# Shaping a minibinder against a PilZ domain protein

The starting design is an 84-residue minibinder for a PilZ domain-containing protein from Desulfobotulus. All structures and binding effects here are model predictions rather than experimental findings.

Target sequence: MIRENRKWPRVYFSAKDEVAGEIRIKEELIFSARVLNISEGGLALSLETEPETSFKRGDRFQLKALKGKEMLVLTAPAVMEVRWVTVYEGFKKTGLGCAFLYMIPPDRNRIRRFMEKC

Starting binder: MVDVNIFKDPDGNLIIEFDSGVRIRFPADPDDTVHVEFTGPNKELASALKYLIQLLKRLSEENKEAVDEIIDQLMTLLSFLKDQ

Here is the predicted structure of the unmutated complex.
Amino acid sequence: MIRENRKWPRVYFSAKDEVAGEIRIKEELIFSARVLNISEGGLALSLETEPETSFKRGDRFQLKALKGKEMLVLTAPAVMEVRWVTVYEGFKKTGLGCAFLYMIPPDRNRIRRFMEKC
Amino acid sequence: MVDVNIFKDPDGNLIIEFDSGVRIRFPADPDDTVHVEFTGPNKELASALKYLIQLLKRLSEENKEAVDEIIDQLMTLLSFLKDQ
Repeated sequence: MIRENRKWPRVYFSAKDEVAGEIRIKEELIFSARVLNISEGGLALSLETEPETSFKRGDRFQLKALKGKEMLVLTAPAVMEVRWVTVYEGFKKTGLGCAFLYMIPPDRNRIRRFMEKC
Repeated sequence: MVDVNIFKDPDGNLIIEFDSGVRIRFPADPDDTVHVEFTGPNKELASALKYLIQLLKRLSEENKEAVDEIIDQLMTLLSFLKDQ
């Protein structure tokens, strides 16, 4: 039986952990989103569902920082690509699954250490 | 006990239905948004979701990336249920 877990293990956060990401879309649009889970290869975000706002697979964002027990500001913003978008209608939440497309190696190490401290 | 039914509809969408009233439709078009419909939180639903997630992990070898994305979407639903 071949069992292949994800390339990188994920750390899952509860709402009590209050883990958030600072996200930049284009130069001027910055927002904060709850981070549901994270690995060295990506993360999942939660946003309030809003009628005017839509996201789609292939959209690209920059992750600038992670806020948890400690603040992690990346040396260079990581480029993320949306891999899935799901509306959880009873919760009025939109989930975004994101993969890191680009992250400098020192920041990848800092992400790993952030995951270990949580 | 919540039963799970998994099938494709005539349009090619993948449907996962829980007899508790939760229904998930993964569109045949990968650019379309997935919508999860439910009537409210349910502890029996959380147990059924955990079982389904474990089953999918065991069955994932041939389409691992697509199955992992489905698992992630289900894990997210589970997170929101636990937040209740």

The binder's fourth strand pairs with a target strand, Val34 and Val36 making backbone hydrogen bonds to the target's Val85, Val87 and Glu89. The binder's second helix lies alongside, presenting acidic side chains to target arginines and settling Phe80 among the target's Leu36, Ser46, Tyr88, Phe91 and Lys93.

Every replacement is made in the binder, and each variant is compared with the parent sequence, meaning the best design so far.

## The helix and the paired strand

Suppose L81V were introduced. What would happen to binding? Little change is predicted. Valine is shorter than leucine but still rests against the target's Phe91, which apparently suffices. The parent sequence stays.

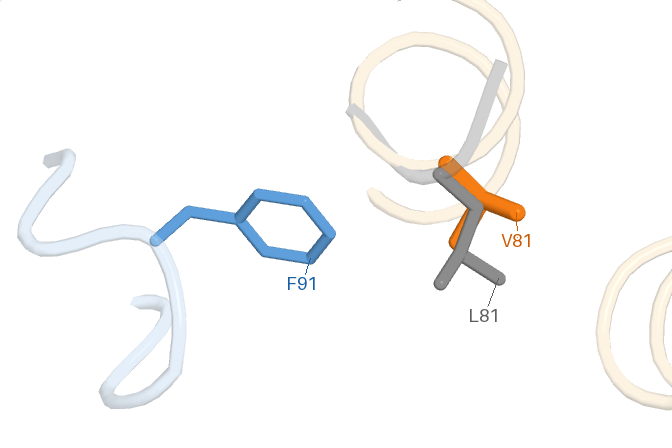
L81V beside the target's Phe91, with the old side chain gray, the new one orange and target residues blue. These views use one predicted model apiece and draw its polar contacts as dashes; a bond that most other predictions lack is treated as absent in the text.

True or false: T33G/L77I/L81V would cost the binder some binding. False; predicted binding is about the same. Gly33 only grazes the target's Val85, and Val81 loses Phe91, but Ile77 adds the target's Thr86 to its contact with Tyr88. Gains and losses may cancel, and none of these replacements is kept.

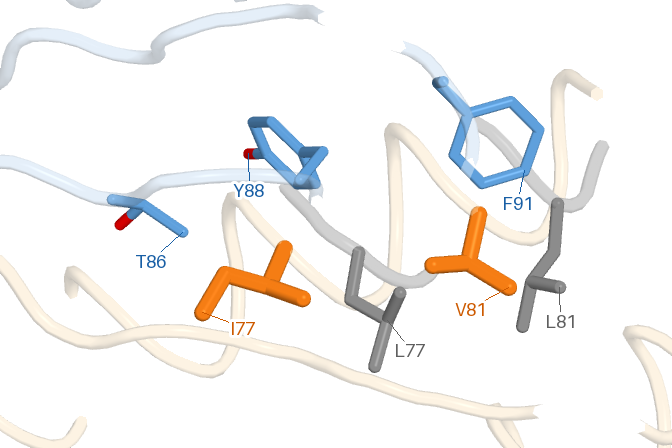
L77I/L81V with the target's Thr86, Tyr88 and Phe91.

Does the V34S variant hold the target as well as before? Yes, and it is predicted to hold better. Like valine, serine bonds through its backbone to the target's Val85 and Val87 and touches Thr86. These unchanged contacts do not explain the gain, though a small, polar side chain may sit more easily beside that threonine. V34S enters the parent sequence.

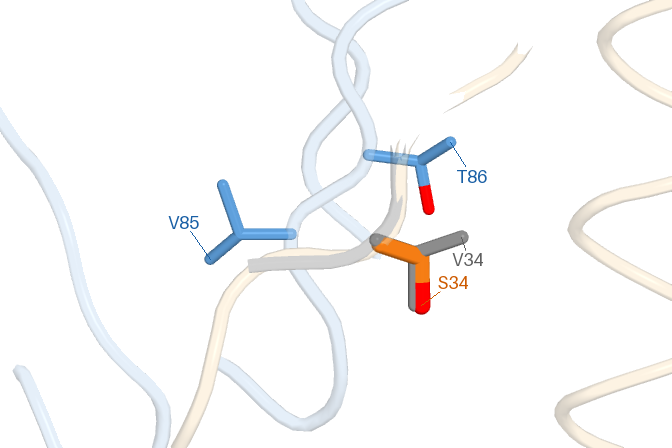
V34S with the target's Val85 and Thr86.

Should V36M bind worse than the parent sequence? Yes, far worse by prediction. Methionine keeps touching the target's Tyr88 and reaches Thr86, but the backbone hydrogen bond to Glu89 disappears. The longer side chain probably disturbs the strand pairing, and Val36 stays.

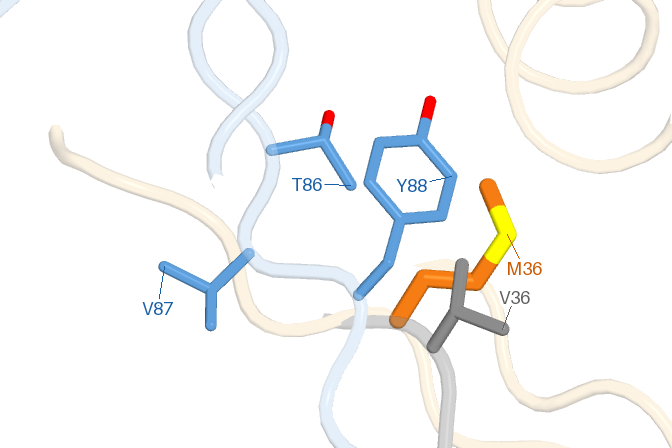
V36M with the target's Thr86, Val87 and Tyr88.

## The arginine patch and its surroundings

Does K64D/E65D/E69D improve binding? Yes, according to the prediction. Binder position 64 gives up its hydrogen bond to the target's Asn5, and position 65 its salt bridge to Arg83. Asp69 keeps the target's Arg83 and Trp84 but lets go of Arg57. Such losses do not explain a gain, although removing a lysine may suit this positively charged surface. All three are carried forward, with none individually credited.

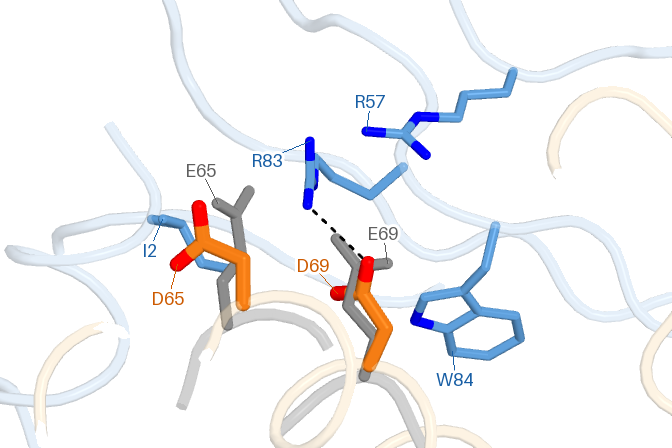
E65D/E69D near the target's Arg57, Arg83 and Trp84.

Is S60K worth making? Probably not; binding is predicted to fall. Serine has no lasting contact, whereas lysine hydrogen-bonds to the backbone of the target's Asn5. Added positive charge near the target's Arg6 may outweigh that bond, and the lysine is dropped.

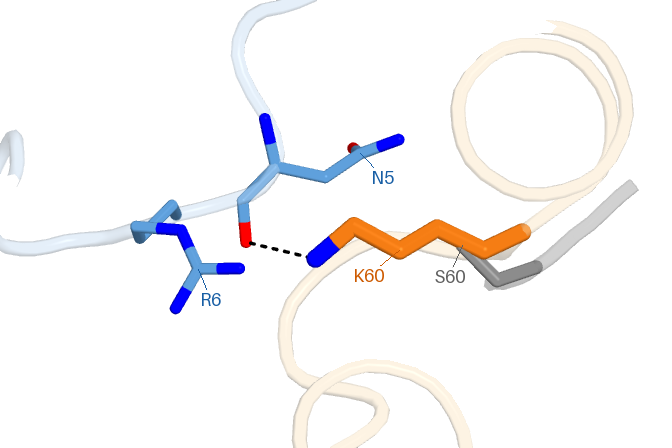
S60K with the target's Asn5 and Arg6.

What would H35R/L52M/D69E do to binding? It would probably weaken it sharply. Arg35 turns histidine's hydrogen bond with the target's Glu89 into a salt bridge, Glu69 regains the target's Arg57, and position 52 remains out of contact. The contacts look favorable and leave the loss unexplained. The variant is set aside.

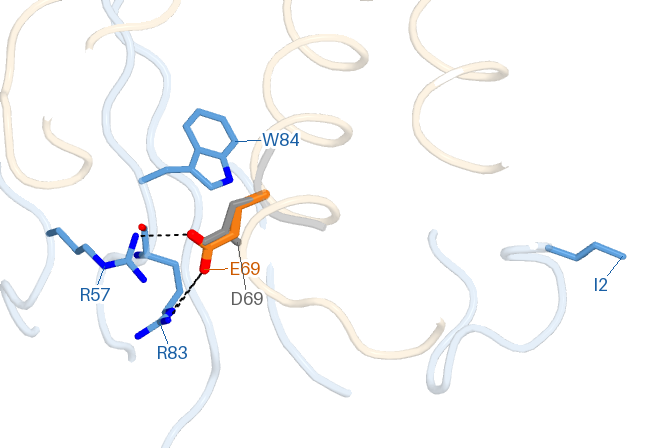
D69E with the target's Arg57, Arg83 and Trp84.

True or false: D31S/D68E/M75E would reduce binding. False; it is expected to stay about level. Binder position 68 loses its salt bridge to the target's Arg6, but Glu75 forms one and adds a hydrogen bond to Tyr12, which methionine only leaned on. Position 31 remains peripheral. Arg6 seems able to change partners, and the parent sequence stands.

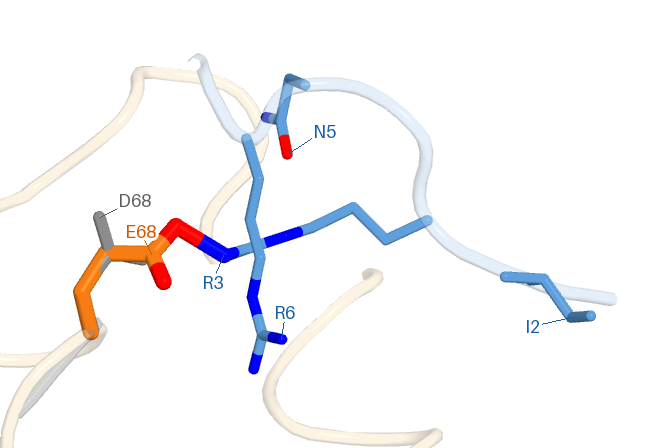
D68E near the target's Asn5 and Arg6.

Does the H35R/D65E/D69E variant hold on as well as its parent? No, its predicted hold is much weaker. The glutamates restore salt bridges to the target's Arg83 and Arg57, while Arg35 loses histidine's contacts with the target's Val87 and Glu89. Both variants containing H35R also contain D69E, so the blame cannot be divided. Nothing is kept.

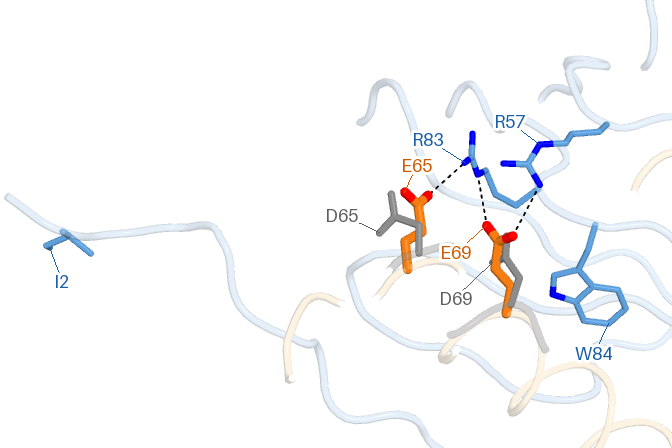
D65E/D69E with the target's Arg57, Arg83 and Trp84.

## The helix face, strand and loops

Should Q73N/M75Q/S79V bind worse than the parent sequence? Yes, a large loss is predicted. Asn73 keeps glutamine's contacts and adds a hydrogen bond to the target's Tyr88, Gln75 adds one to Tyr12, and Val79, like serine, only brushes the target. The contacts reveal no clear cause, though burying polar groups can cost more than their bonds repay. The variant is discarded.

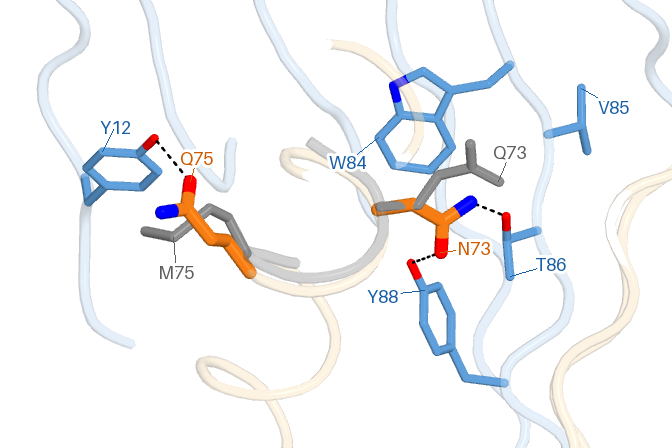
Q73N/M75Q with the target's Tyr12, Trp84, Thr86 and Tyr88.

Does V36Q/D64P/T76V improve binding? No, computed binding is far worse, and the binder shifts position. Gln36 hydrogen-bonds to the target's Thr86 but loses the backbone bonds to Val87 and Glu89. Pro64 makes no lasting contact, while Val76 keeps threonine's packing. As with methionine, a long side chain at binder position 36 may unsettle the pairing, though it is not isolated here. The parent sequence remains.

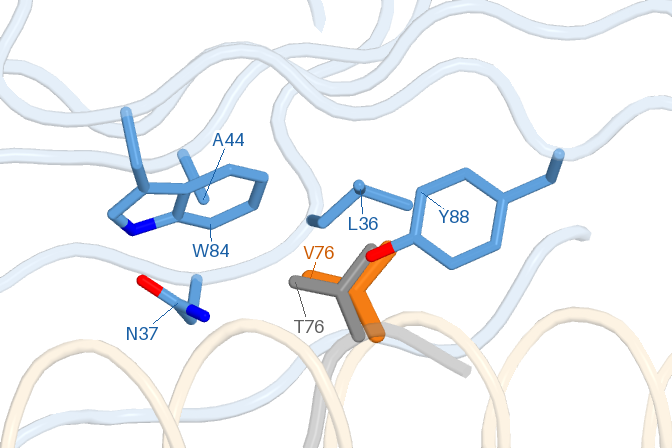
T76V with the target's Leu36, Trp84 and Tyr88.

Is D68E worthwhile alone? Not for binding; no real change is expected. The longer glutamate loses aspartate's salt bridge to the target's Arg6, suggesting that this bridge contributes little. Asp68 stays.

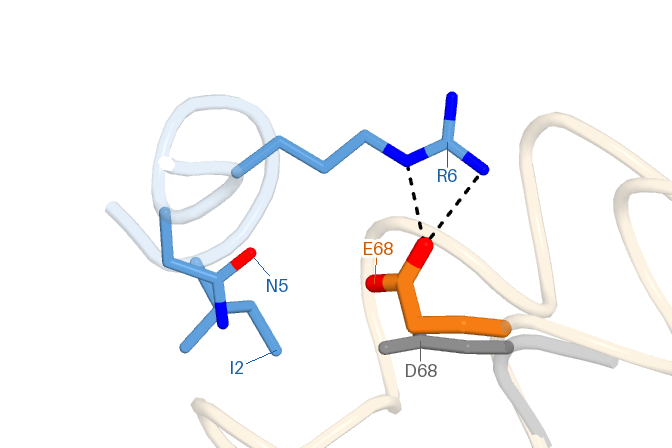
D68E with the target's Ile2, Asn5 and Arg6.

Suppose S34I were introduced. How would binding respond? It would likely drop steeply. Isoleucine keeps the backbone bonds and the contact with the target's Thr86, while farther away the binder's Asp83 loses the target's Ala15. The local contacts give no explanation, but serine outranks both valine and isoleucine, suggesting that greasy, branched bulk is unwelcome here. Ser34 stays.

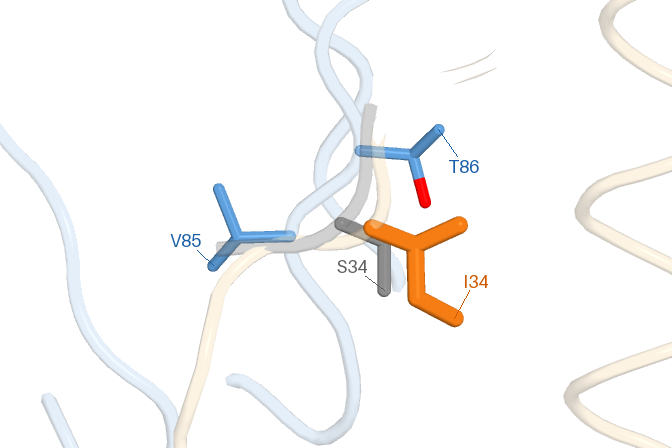
S34I with the target's Val85 and Thr86.

True or false: E61D would cost binding. False; binding is predicted to hold about steady. A backbone hydrogen bond from this binder loop to the target's Arg6 vanishes, so it is probably dispensable. With no gain, the replacement is not kept.

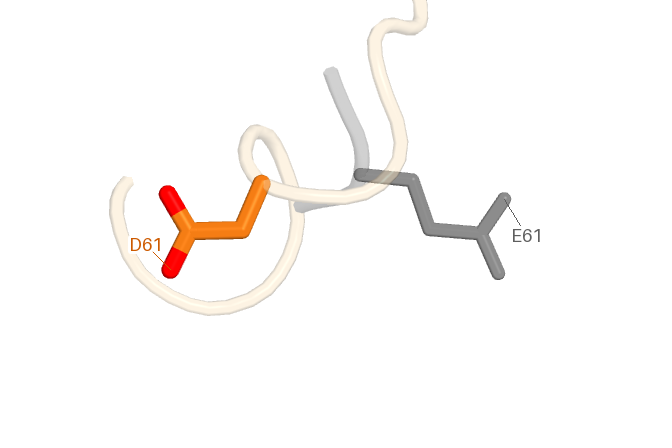
E61D, with no target residue close enough to be drawn.

Does the D72N variant hold the target as well as before? Yes, about equally well by prediction. Neutral asparagine loses the salt bridge to the target's Arg10, but keeps touching Trp84 and hydrogen-bonds to Asn37. The binder's Asp68 takes over the bridge, which may compensate. The parent sequence is unchanged.

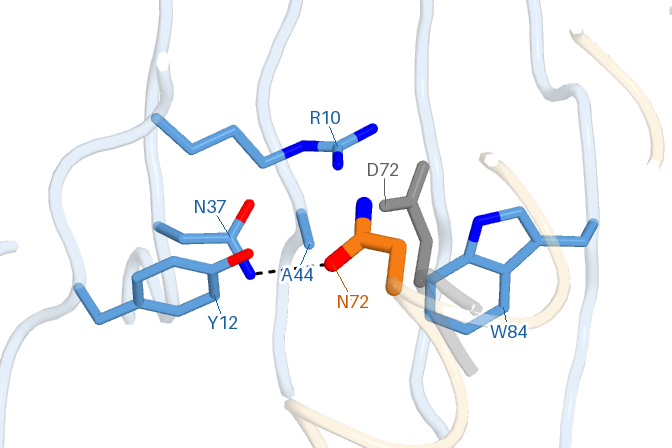
D72N with the target's Arg10, Asn37 and Trp84.

## Around the target's Phe91

Should E62A/L81V/Q84L bind worse than the parent sequence? Yes, it is expected to bind much worse. Ala62 loses a glancing contact with the target's Arg6, Val81 only skims Phe91, and Leu84 packs against that ring as glutamine did. The binder shifts, and its Val36 loses the target's Tyr88 and Glu89. L81V alone was neutral in the starting design, so the other replacements or the combination may be responsible. None is kept.

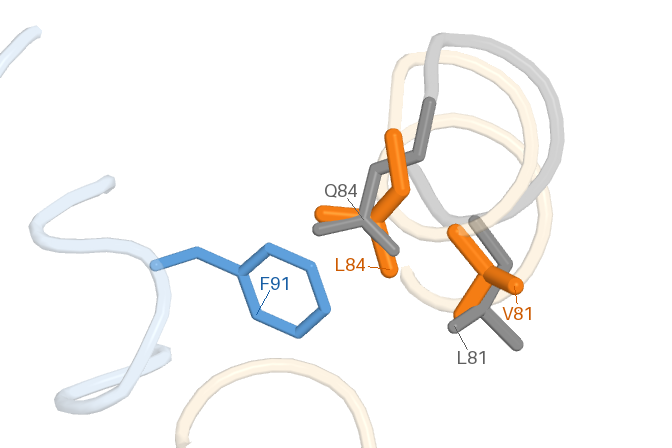
L81V/Q84L with the target's Phe91.

Does F38Y/E62N/L77A improve binding? No, a large decline is predicted. Tyr38 leaves the target's Gly90 and Phe91 for Tyr88, Ala77 offers Tyr88 less surface than leucine, and Asn62 loses its light touch on Arg6. Disrupted packing around the aromatic rings is a plausible cause, though no single replacement is isolated. The parent sequence stays.

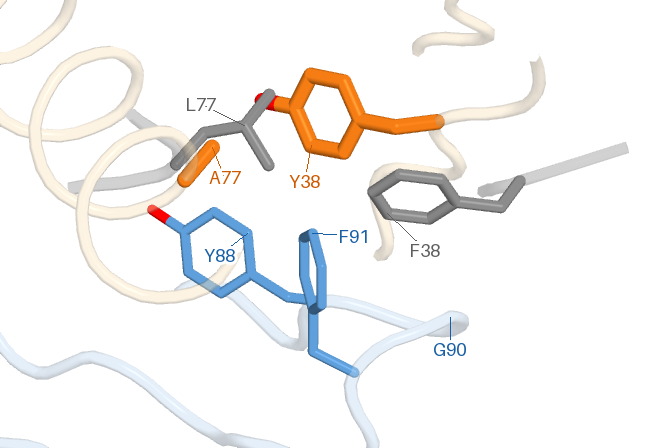
F38Y/L77A with the target's Tyr88, Gly90 and Phe91.

## What this target wants

The best design carries V34S/K64D/E65D/E69D. It is predicted to bind far better than the starting design, with a confidently modelled interface.

Final binder: MVDVNIFKDPDGNLIIEFDSGVRIRFPADPDDTSHVEFTGPNKELASALKYLIQLLKRLSEENDDAVDDIIDQLMTLLSFLKDQ

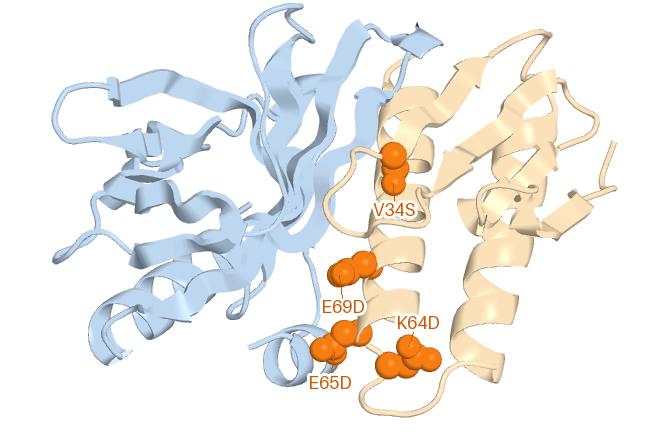
The whole final complex, with the target pale blue, the binder pale orange and side chains that differ from the start as orange spheres.

The predictions favor intact backbone pairing with the target's Val85, Val87 and Glu89, with a small, polar serine at binder position 34 and a compact valine at 36. The favored design also covers the target's Tyr88 and Phe91 with the binder's hydrophobic Phe38, Leu77, Phe80 and Leu81, and places its polar Gln73 and Thr76 against the target's Trp84 and Tyr88. Phe80 is never varied, and the evidence for His35, Phe38, Gln73, Thr76 and Leu77 comes only from combined replacements.

Near the target's arginines, the predictions favor aspartates at binder positions 64, 65 and 69 as a set, while positions 61, 68 and 72 tolerate conservative changes. They argue against bulk at binder positions 34 and 36, lysine at 60, and arginine at 35 combined with glutamate at 69. Extra salt bridges or hydrogen bonds are, on their own, no assurance of better predicted binding.